Student: The target is the mRNA interferase YoeB from Candidatus Daviesbacteria.

Target sequence: MKPMRPKQILYTSHFLRQIKKIPGEEKKLLGKFEKIFRQDCFDCRLKTHKLSGKLDGFWACSVSYKTRILFEVGKDNVVTLNDIGSHDIYK

Starting nanobody, numbered sequentially along the chain: EVQLVESGGGLVKPGGSLRLSCAASGFAVSDYSLAWFRQAPGKEREFVSAIYVLGGTDYADSVKGRFTISRDNAKNSLYLQMNSLRAEDTAVYYCAASPPGSREIFGTPNAVWGQGTLVTVSS

Computed backbone of the complex, before any changes:
């Protein structure tokens, strides 16, 4: 995939509520994730992949083995972070 | 009633250190992207550092290795630790917050700005 530096990152209310549930030990990983993501949301380290079916139009990426982020890419490279959590975010 | 108030500015000698504080009210700093900007006399406001919602940080090249941004969610505050200060760091320092769900960060009408605190680095 072509590198893409988000012009802007938006956070849904749902996403902000879900962050508060993330265990403290994962929070350091979130900061490292965000630095990479802000430079290139398709960086190979993030394992970003496009979703299909019910989640068509969304992308998923990895913060850790357990923790995924669901996002979408809008007009003018504006990125919206929709959900964060375990494998259940795909349901 | 969303408000940011900076403090901790002052006069300091070159090579010295200073810690700026920014107290937030009316919102939780954990939900916002937060930043420091500065404006020297006769110059445009320039980016200094940011800390984002997930804890990622950015620094202007001119301050990397000398300045450290942090936030304290319990005290609802943003900080800038400034070390190895130089005359060119002299400026009014502003804190800013970009609300959640905002389409743009820091350069928009929706951003919240403090009133500024003056830092003077001089012999």
């Amino acid at each position: 995939m072509k590198p893409m530096r988000p012009k802007q990152i938006l956070y849904t209310s749902h996403f902000l509520r879900q962050i508060k549930k993330i265990p403290g030990e994962e929070k350091k990983l979130l900061g490292k994730f965000e630095k990479i993501f802000r430079q290139d949301c398709f960086d190979c380290r993030l394992k970003t992949h496009k979703l299909s079916g019910k989640l068509d139009g969304f992308w998923a990426c990895s913060v850790s083995y357990k923790t995924r982020i669901l996002f979408e890419v809008g007009k003018d490279n504006v990125v919206t972070l929709n959900d964060i959590g375990s494998h259940d975010i795909y349901k | 009633e969303v408000q940011l108030v900076e403090s901790g500015g002052g006069l300091v000698k070159p090579g010295g250190s200073l810690r700026l504080s920014c107290a937030a009210s009316g919102f939780a700093v954990s939900d916002y992207s937060l930043a420091w900007f500065r404006q020297a006399p006769g110059k445009e406001r320039e980016f200094v550092s940011a800390i984002y919602v997930l804890g990622g940080t950015d620094y202007a090249d001119s301050v990397k290795g000398r300045f450290t941004i942090s936030r304290d969610n319990a005290k609802n505050s943003l900080y800038l630790q400034m070390n190895s200060l130089r005359a060119e760091d002299t400026a009014v320092y502003y804190c800013a917050a970009s609300p959640p769900g905002s389409r743009e960060i820091f350069g928009t009408p929706n951003a919240v700005w403090g009133q500024g605190t003056l830092v003077t680095v001089s012999s």

Tutor: All structures and effects on binding here are computed predictions, not measurements.

Student: The first candidate changes the binder with D31Q and L54H. What happens?

Tutor: D31 in CDR1 forms a salt bridge with target K20. L54 in CDR2 nestles among target F15, I19, L30, F33 and E34, and its backbone hydrogen-bonds to G31 and E34. The pair is predicted to be damaging, and no reliable pose emerges. Histidine may be too polar for that greasy patch, but either change could be responsible.

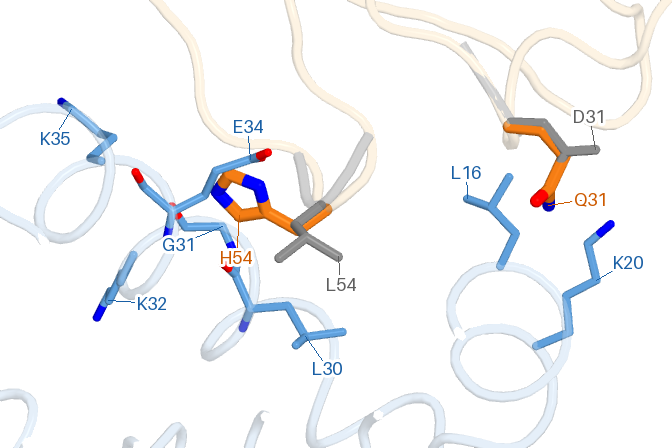
D31Q and L54H laid onto the earlier pose near target K20, L30 and E34, with old side chains gray, new ones orange and target residues blue. Here and below, any dashes link polar atoms that lie close in one sampled model; the description keeps to bonds found in a majority of the models.

Student: What about Y52A?

Tutor: This CDR2 tyrosine lies against target E34 and R38. Trimming it is predicted to be damaging. The binder's placement becomes uncertain, perhaps because alanine cannot cover the surface the ring does.

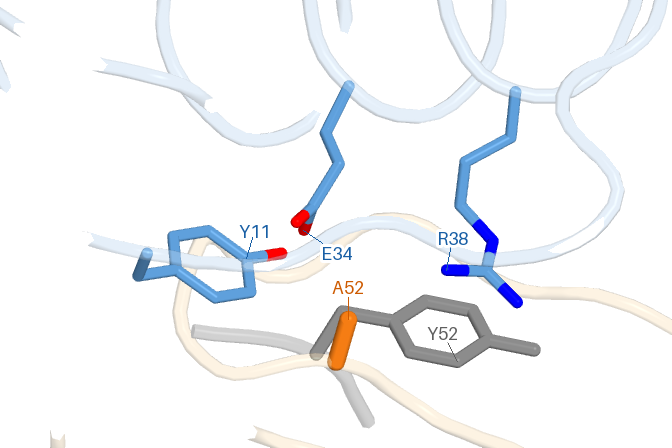
Y52A beside target Y11, E34 and R38.

Student: And G56R, in the same loop?

Tutor: G56 hydrogen-bonds through its backbone to target E34. Arginine is predicted to be damaging, with no dependable pose. A long, positive side chain may fit poorly beside target K35 and R38.

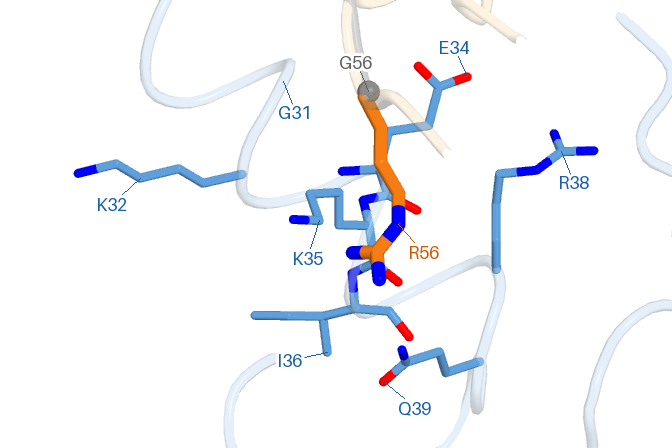
G56R laid onto the earlier pose near target E34, K35 and R38.

Student: How does Y52R fare?

Tutor: It replaces the ring resting on target E34 and R38, and is predicted to be damaging. There is no trustworthy pose to inspect, but repulsion from R38 could offset any attraction to E34.

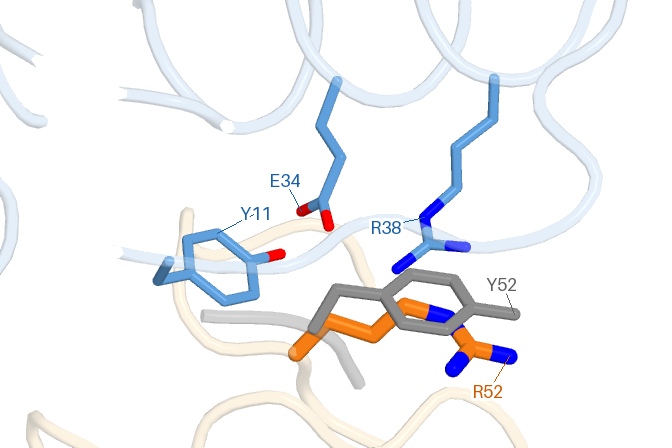
Y52R with target Y11, E34 and R38.

Student: What does G55L do?

Tutor: The backbone of G55 also hydrogen-bonds to target E34. Leucine there is predicted to be damaging, so the starting design remains the running best. The pose is too uncertain for contacts to explain why.

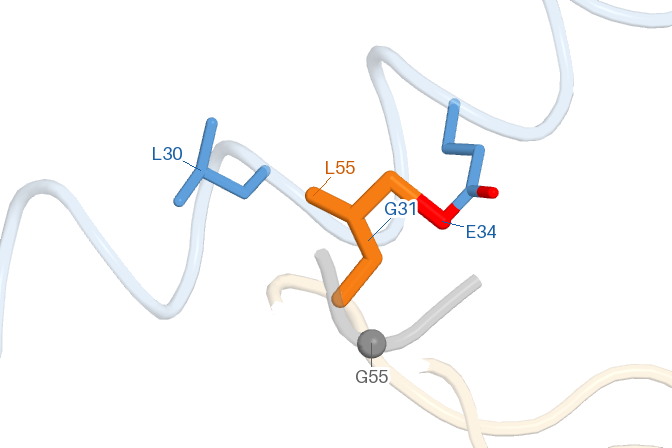
G55L near target L30, G31 and E34.

Student: Suppose T57Y and P100G come together.

Tutor: T57 in CDR2 only grazes target K35, while P100 in CDR3 rests on target L16. This candidate is predicted to be advantageous and becomes the running best. Y57 finds no lasting partner and G100 merely brushes target I9, L10 and Y11, but the binder shifts. Its P99 and G101 now pair backbone to backbone with Y11 and I9 on a target strand, and its V53 meets target L16, while CDR2 loses several contacts with target E34. Glycine may free CDR3 to follow the strand, though neither change can be credited alone.

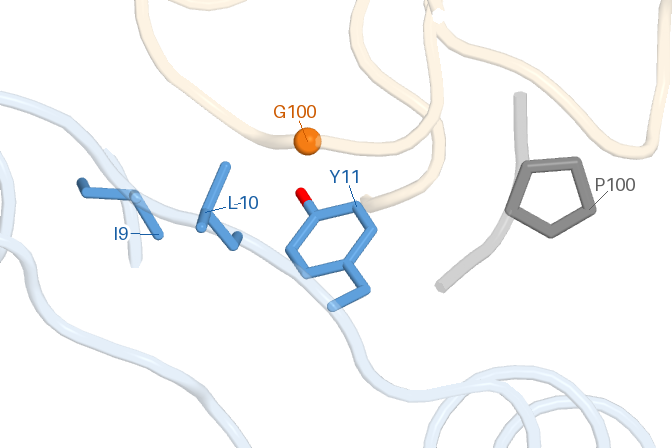
P100G beside target I9, L10 and Y11, with the old binder laid onto the new pose.

Student: From there, what about L54I?

Tutor: L54 now sits against target Y11, F15, I19, L30 and E34. The swap is predicted to be severely damaging, leaving no credible pose. Isoleucine is also hydrophobic but branches nearer the backbone, so shape probably matters in this pocket.

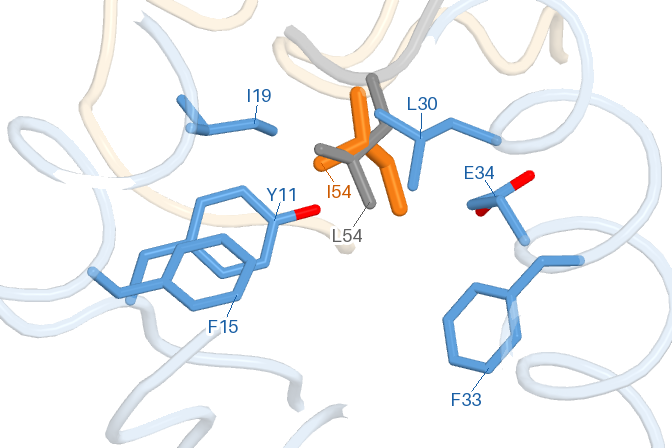
L54I among target Y11, F15, I19, L30, F33 and E34.

Student: And D31I?

Tutor: D31 still pairs with target K20. Replacing it is predicted to be damaging. Isoleucine only skims target L16, and although CDR2 regains hydrogen bonds to target E34, CDR3 loses some to the strand. Both the missing salt bridge and this rearrangement may contribute.

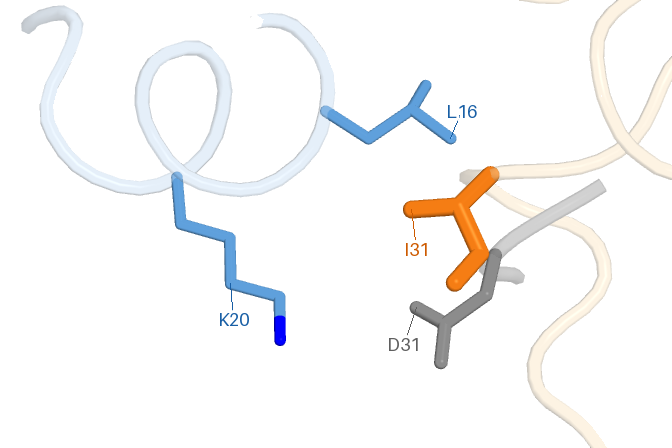
D31I near target L16 and K20.

Student: What comes of G56S?

Tutor: In the running best, G56 makes only glancing contact with target G31. Serine is predicted to be strongly advantageous and is carried forward. It hydrogen-bonds to target E34 and R38 and fits against E34 and K35. The backbones of binder L54 and G55 bond to target E34 again, and that of binder Y57 reaches target R38. A small hydroxyl side chain seems to fasten CDR2 to the helix, outweighing losses such as the bond from binder P99 to target Y11.

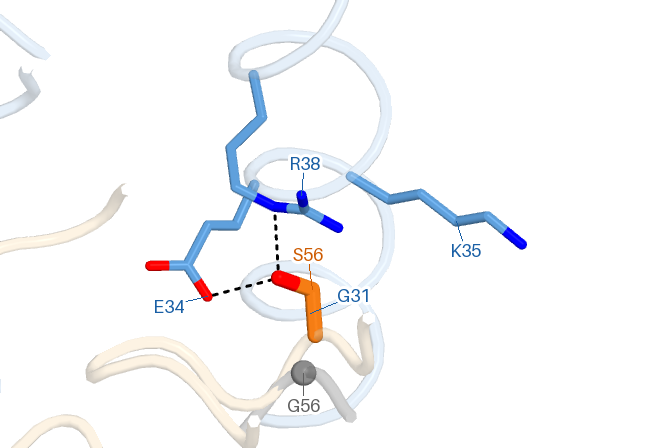
G56S with target G31, E34, K35 and R38.

Student: How about G101F in CDR3?

Tutor: G101 shares a backbone hydrogen bond with target I9. The change is predicted to be tolerated, with no real gain, so glycine stays. Phenylalanine keeps the bond and leans on target I9 and R38, but binder R103 comes close to the like-charged target R5, and binder S102 loses its bond to target K7. These effects may cancel.

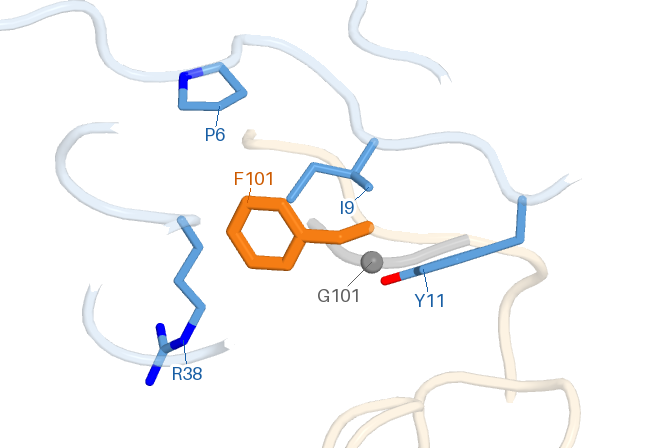
G101F near target P6, I9, Y11 and R38.

Student: What happens with S56Y?

Tutor: S56 bridges target E34 and R38 with hydrogen bonds. Tyrosine is predicted to be highly damaging. It lies against target E34, K35 and R38, but the side-chain bonds vanish, along with backbone bonds from binder L54, G55 and Y57. Its bulk probably pushes the loop out of position.

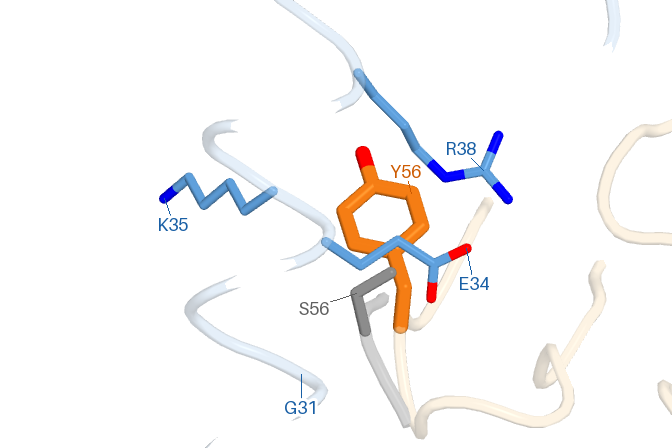
S56Y beside target G31, E34, K35 and R38.

Student: And Y52R, now that serine is at 56?

Tutor: Y52 again rests on target E34 and R38. Here the change is predicted to be severely damaging. Arginine sits against target R38, which loses its bond to the backbone of binder Y57. Repulsion between the positive charges is a likely cause.

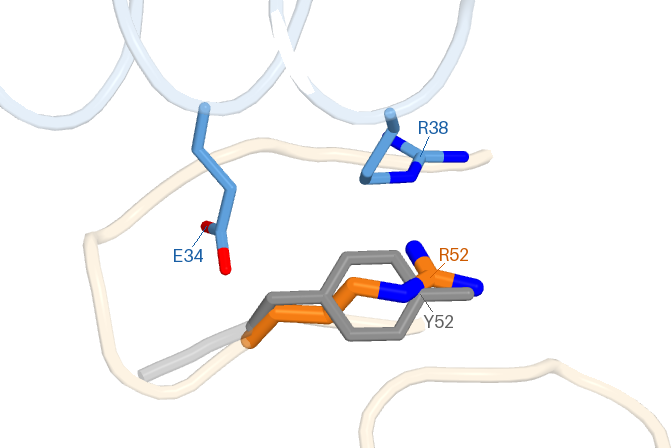
Y52R next to target E34 and R38.

Student: What does D58F do?

Tutor: D58 in CDR2 forms a salt bridge with target R38. This candidate is predicted to be damaging. Phenylalanine makes no consistent contact, and R38 loses its bonds to binder S56 and Y57 while gaining one to Y52. The aspartate may hold that arginine where the loop can reach it.

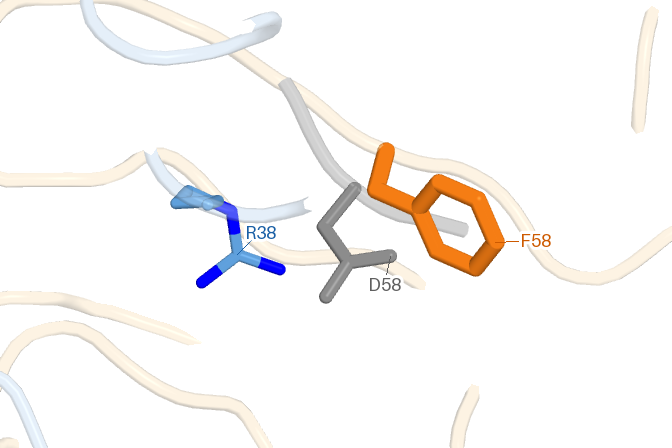
D58F with target R38.

Student: How does I105S compare?

Tutor: I105 in CDR3 lightly brushes target Q8 and L10. Serine is predicted to be advantageous and joins the running best. It only grazes Q8, so the contacts don't explain the gain. A polar residue may simply suit the edge of the interface.

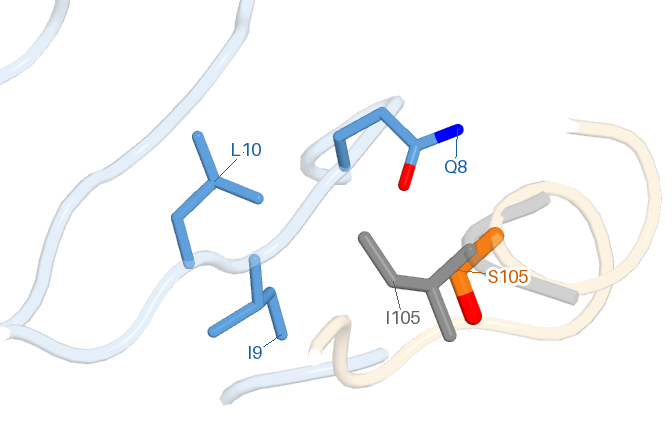
I105S near target Q8, I9 and L10.

Student: What if S56H and D58Y are combined?

Tutor: S56 hydrogen-bonds to target E34 and R38, and D58 pairs with that same arginine. Together the changes are predicted to be very damaging, and no reliable pose results. That agrees with the other rings at these positions, though the blame can't be divided.

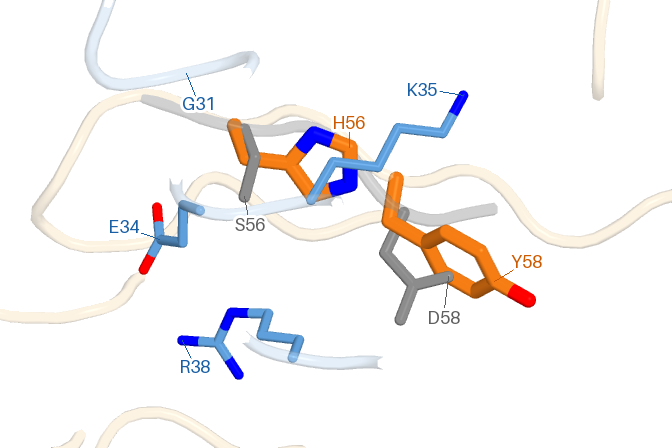
S56H and D58Y with target G31, E34, K35 and R38.

Student: And P99V?

Tutor: P99 in CDR3 now has only faint contact with target I9 and Y11. Valine is predicted to be damaging. It skims Y11, while salt bridges break between binder D31 and target K20, and between binder E104 and target R5. Proline's rigidity may help position the binder.

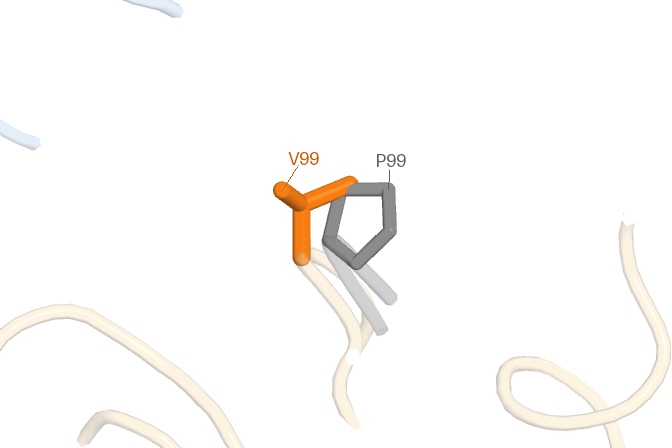
P99V, with no target residue close enough to be drawn.

Student: What about G55K?

Tutor: G55 bonds to target E34 through its backbone. Lysine is predicted to be tolerated, making little difference, and isn't kept. The backbone bond survives, binder L54 gains contact with target Y11, and binder D31 loses its salt bridge. So glycine isn't essential here, although the earlier design fares worse with leucine.

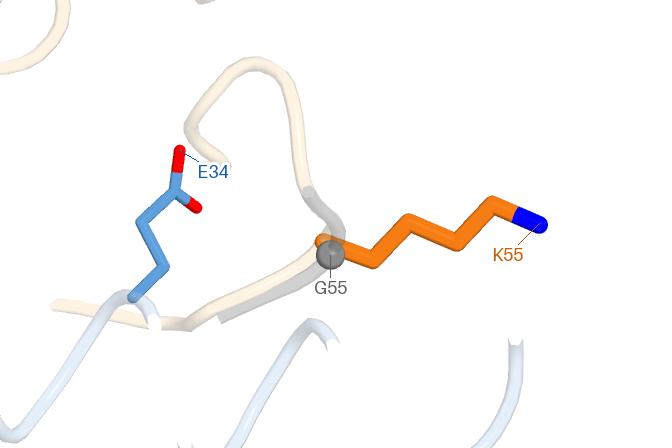
G55K beside target E34.

Student: How does E104Y turn out?

Tutor: E104 in CDR3 forms a salt bridge with target R5. The swap is predicted to be tolerated, about level with the running best, which keeps glutamate. Tyrosine settles against target K7 and Q8, and binder S102 gains a hydrogen bond to Q8, plausibly making up for the lost charge pair.

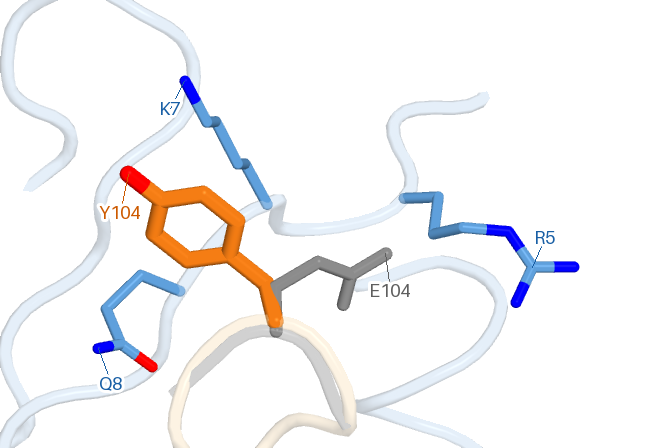
E104Y near target R5, K7 and Q8.

Student: And Y52F with L54K?

Tutor: Y52 leans on target R38, and L54 fills the pocket lined by target F15, I19, L30 and F33. The pair is predicted to be severely damaging, with no dependable pose. Burying lysine's charge seems the likelier culprit, but the changes aren't separated.

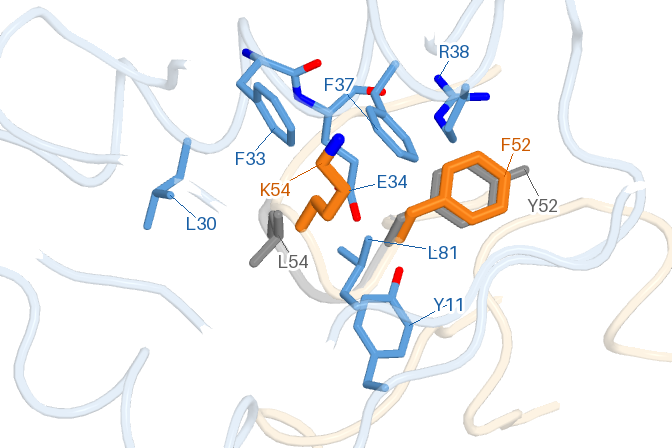
Y52F and L54K laid onto the earlier pose near target L30, F33, E34 and R38.

Student: Which design is best overall?

Tutor: The one carrying G56S, T57Y, P100G and I105S. It is predicted to bind far better than the start, with a confidently modelled interface.

Its sequence: EVQLVESGGGLVKPGGSLRLSCAASGFAVSDYSLAWFRQAPGKEREFVSAIYVLGSYDYADSVKGRFTISRDNAKNSLYLQMNSLRAEDTAVYYCAASPGGSRESFGTPNAVWGQGTLVTVSS

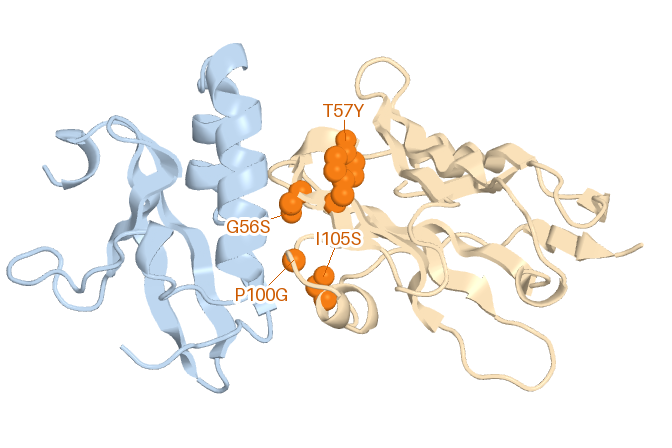
The whole final complex, with the target pale blue, the binder pale orange and side chains that differ from the start as orange spheres.

Student: So what does this target want from a binder?

Tutor: The predictions favor a CDR2 fitted closely to the target's helices. That means leucine at binder position 54 for the hydrophobic pocket, a small hydrogen-bonding serine at 56 between target E34 and R38, and tyrosine at 52 and aspartate at 58 to engage R38.

In CDR3, they favor proline at 99, serine over isoleucine at 105, and a backbone bond from 101 to target I9. Glycine at 100 is supported only together with tyrosine at 57. In CDR1, aspartate at 31 is preferred opposite target K20, though its salt bridge can lapse without a net cost. Binder positions 55, 101 and 104 allow some variety.

They argue against replacing binder L54, even with isoleucine, and against bulk at 56, removing the ring at 52 or the acid at 58, and placing positive charge beside target R38.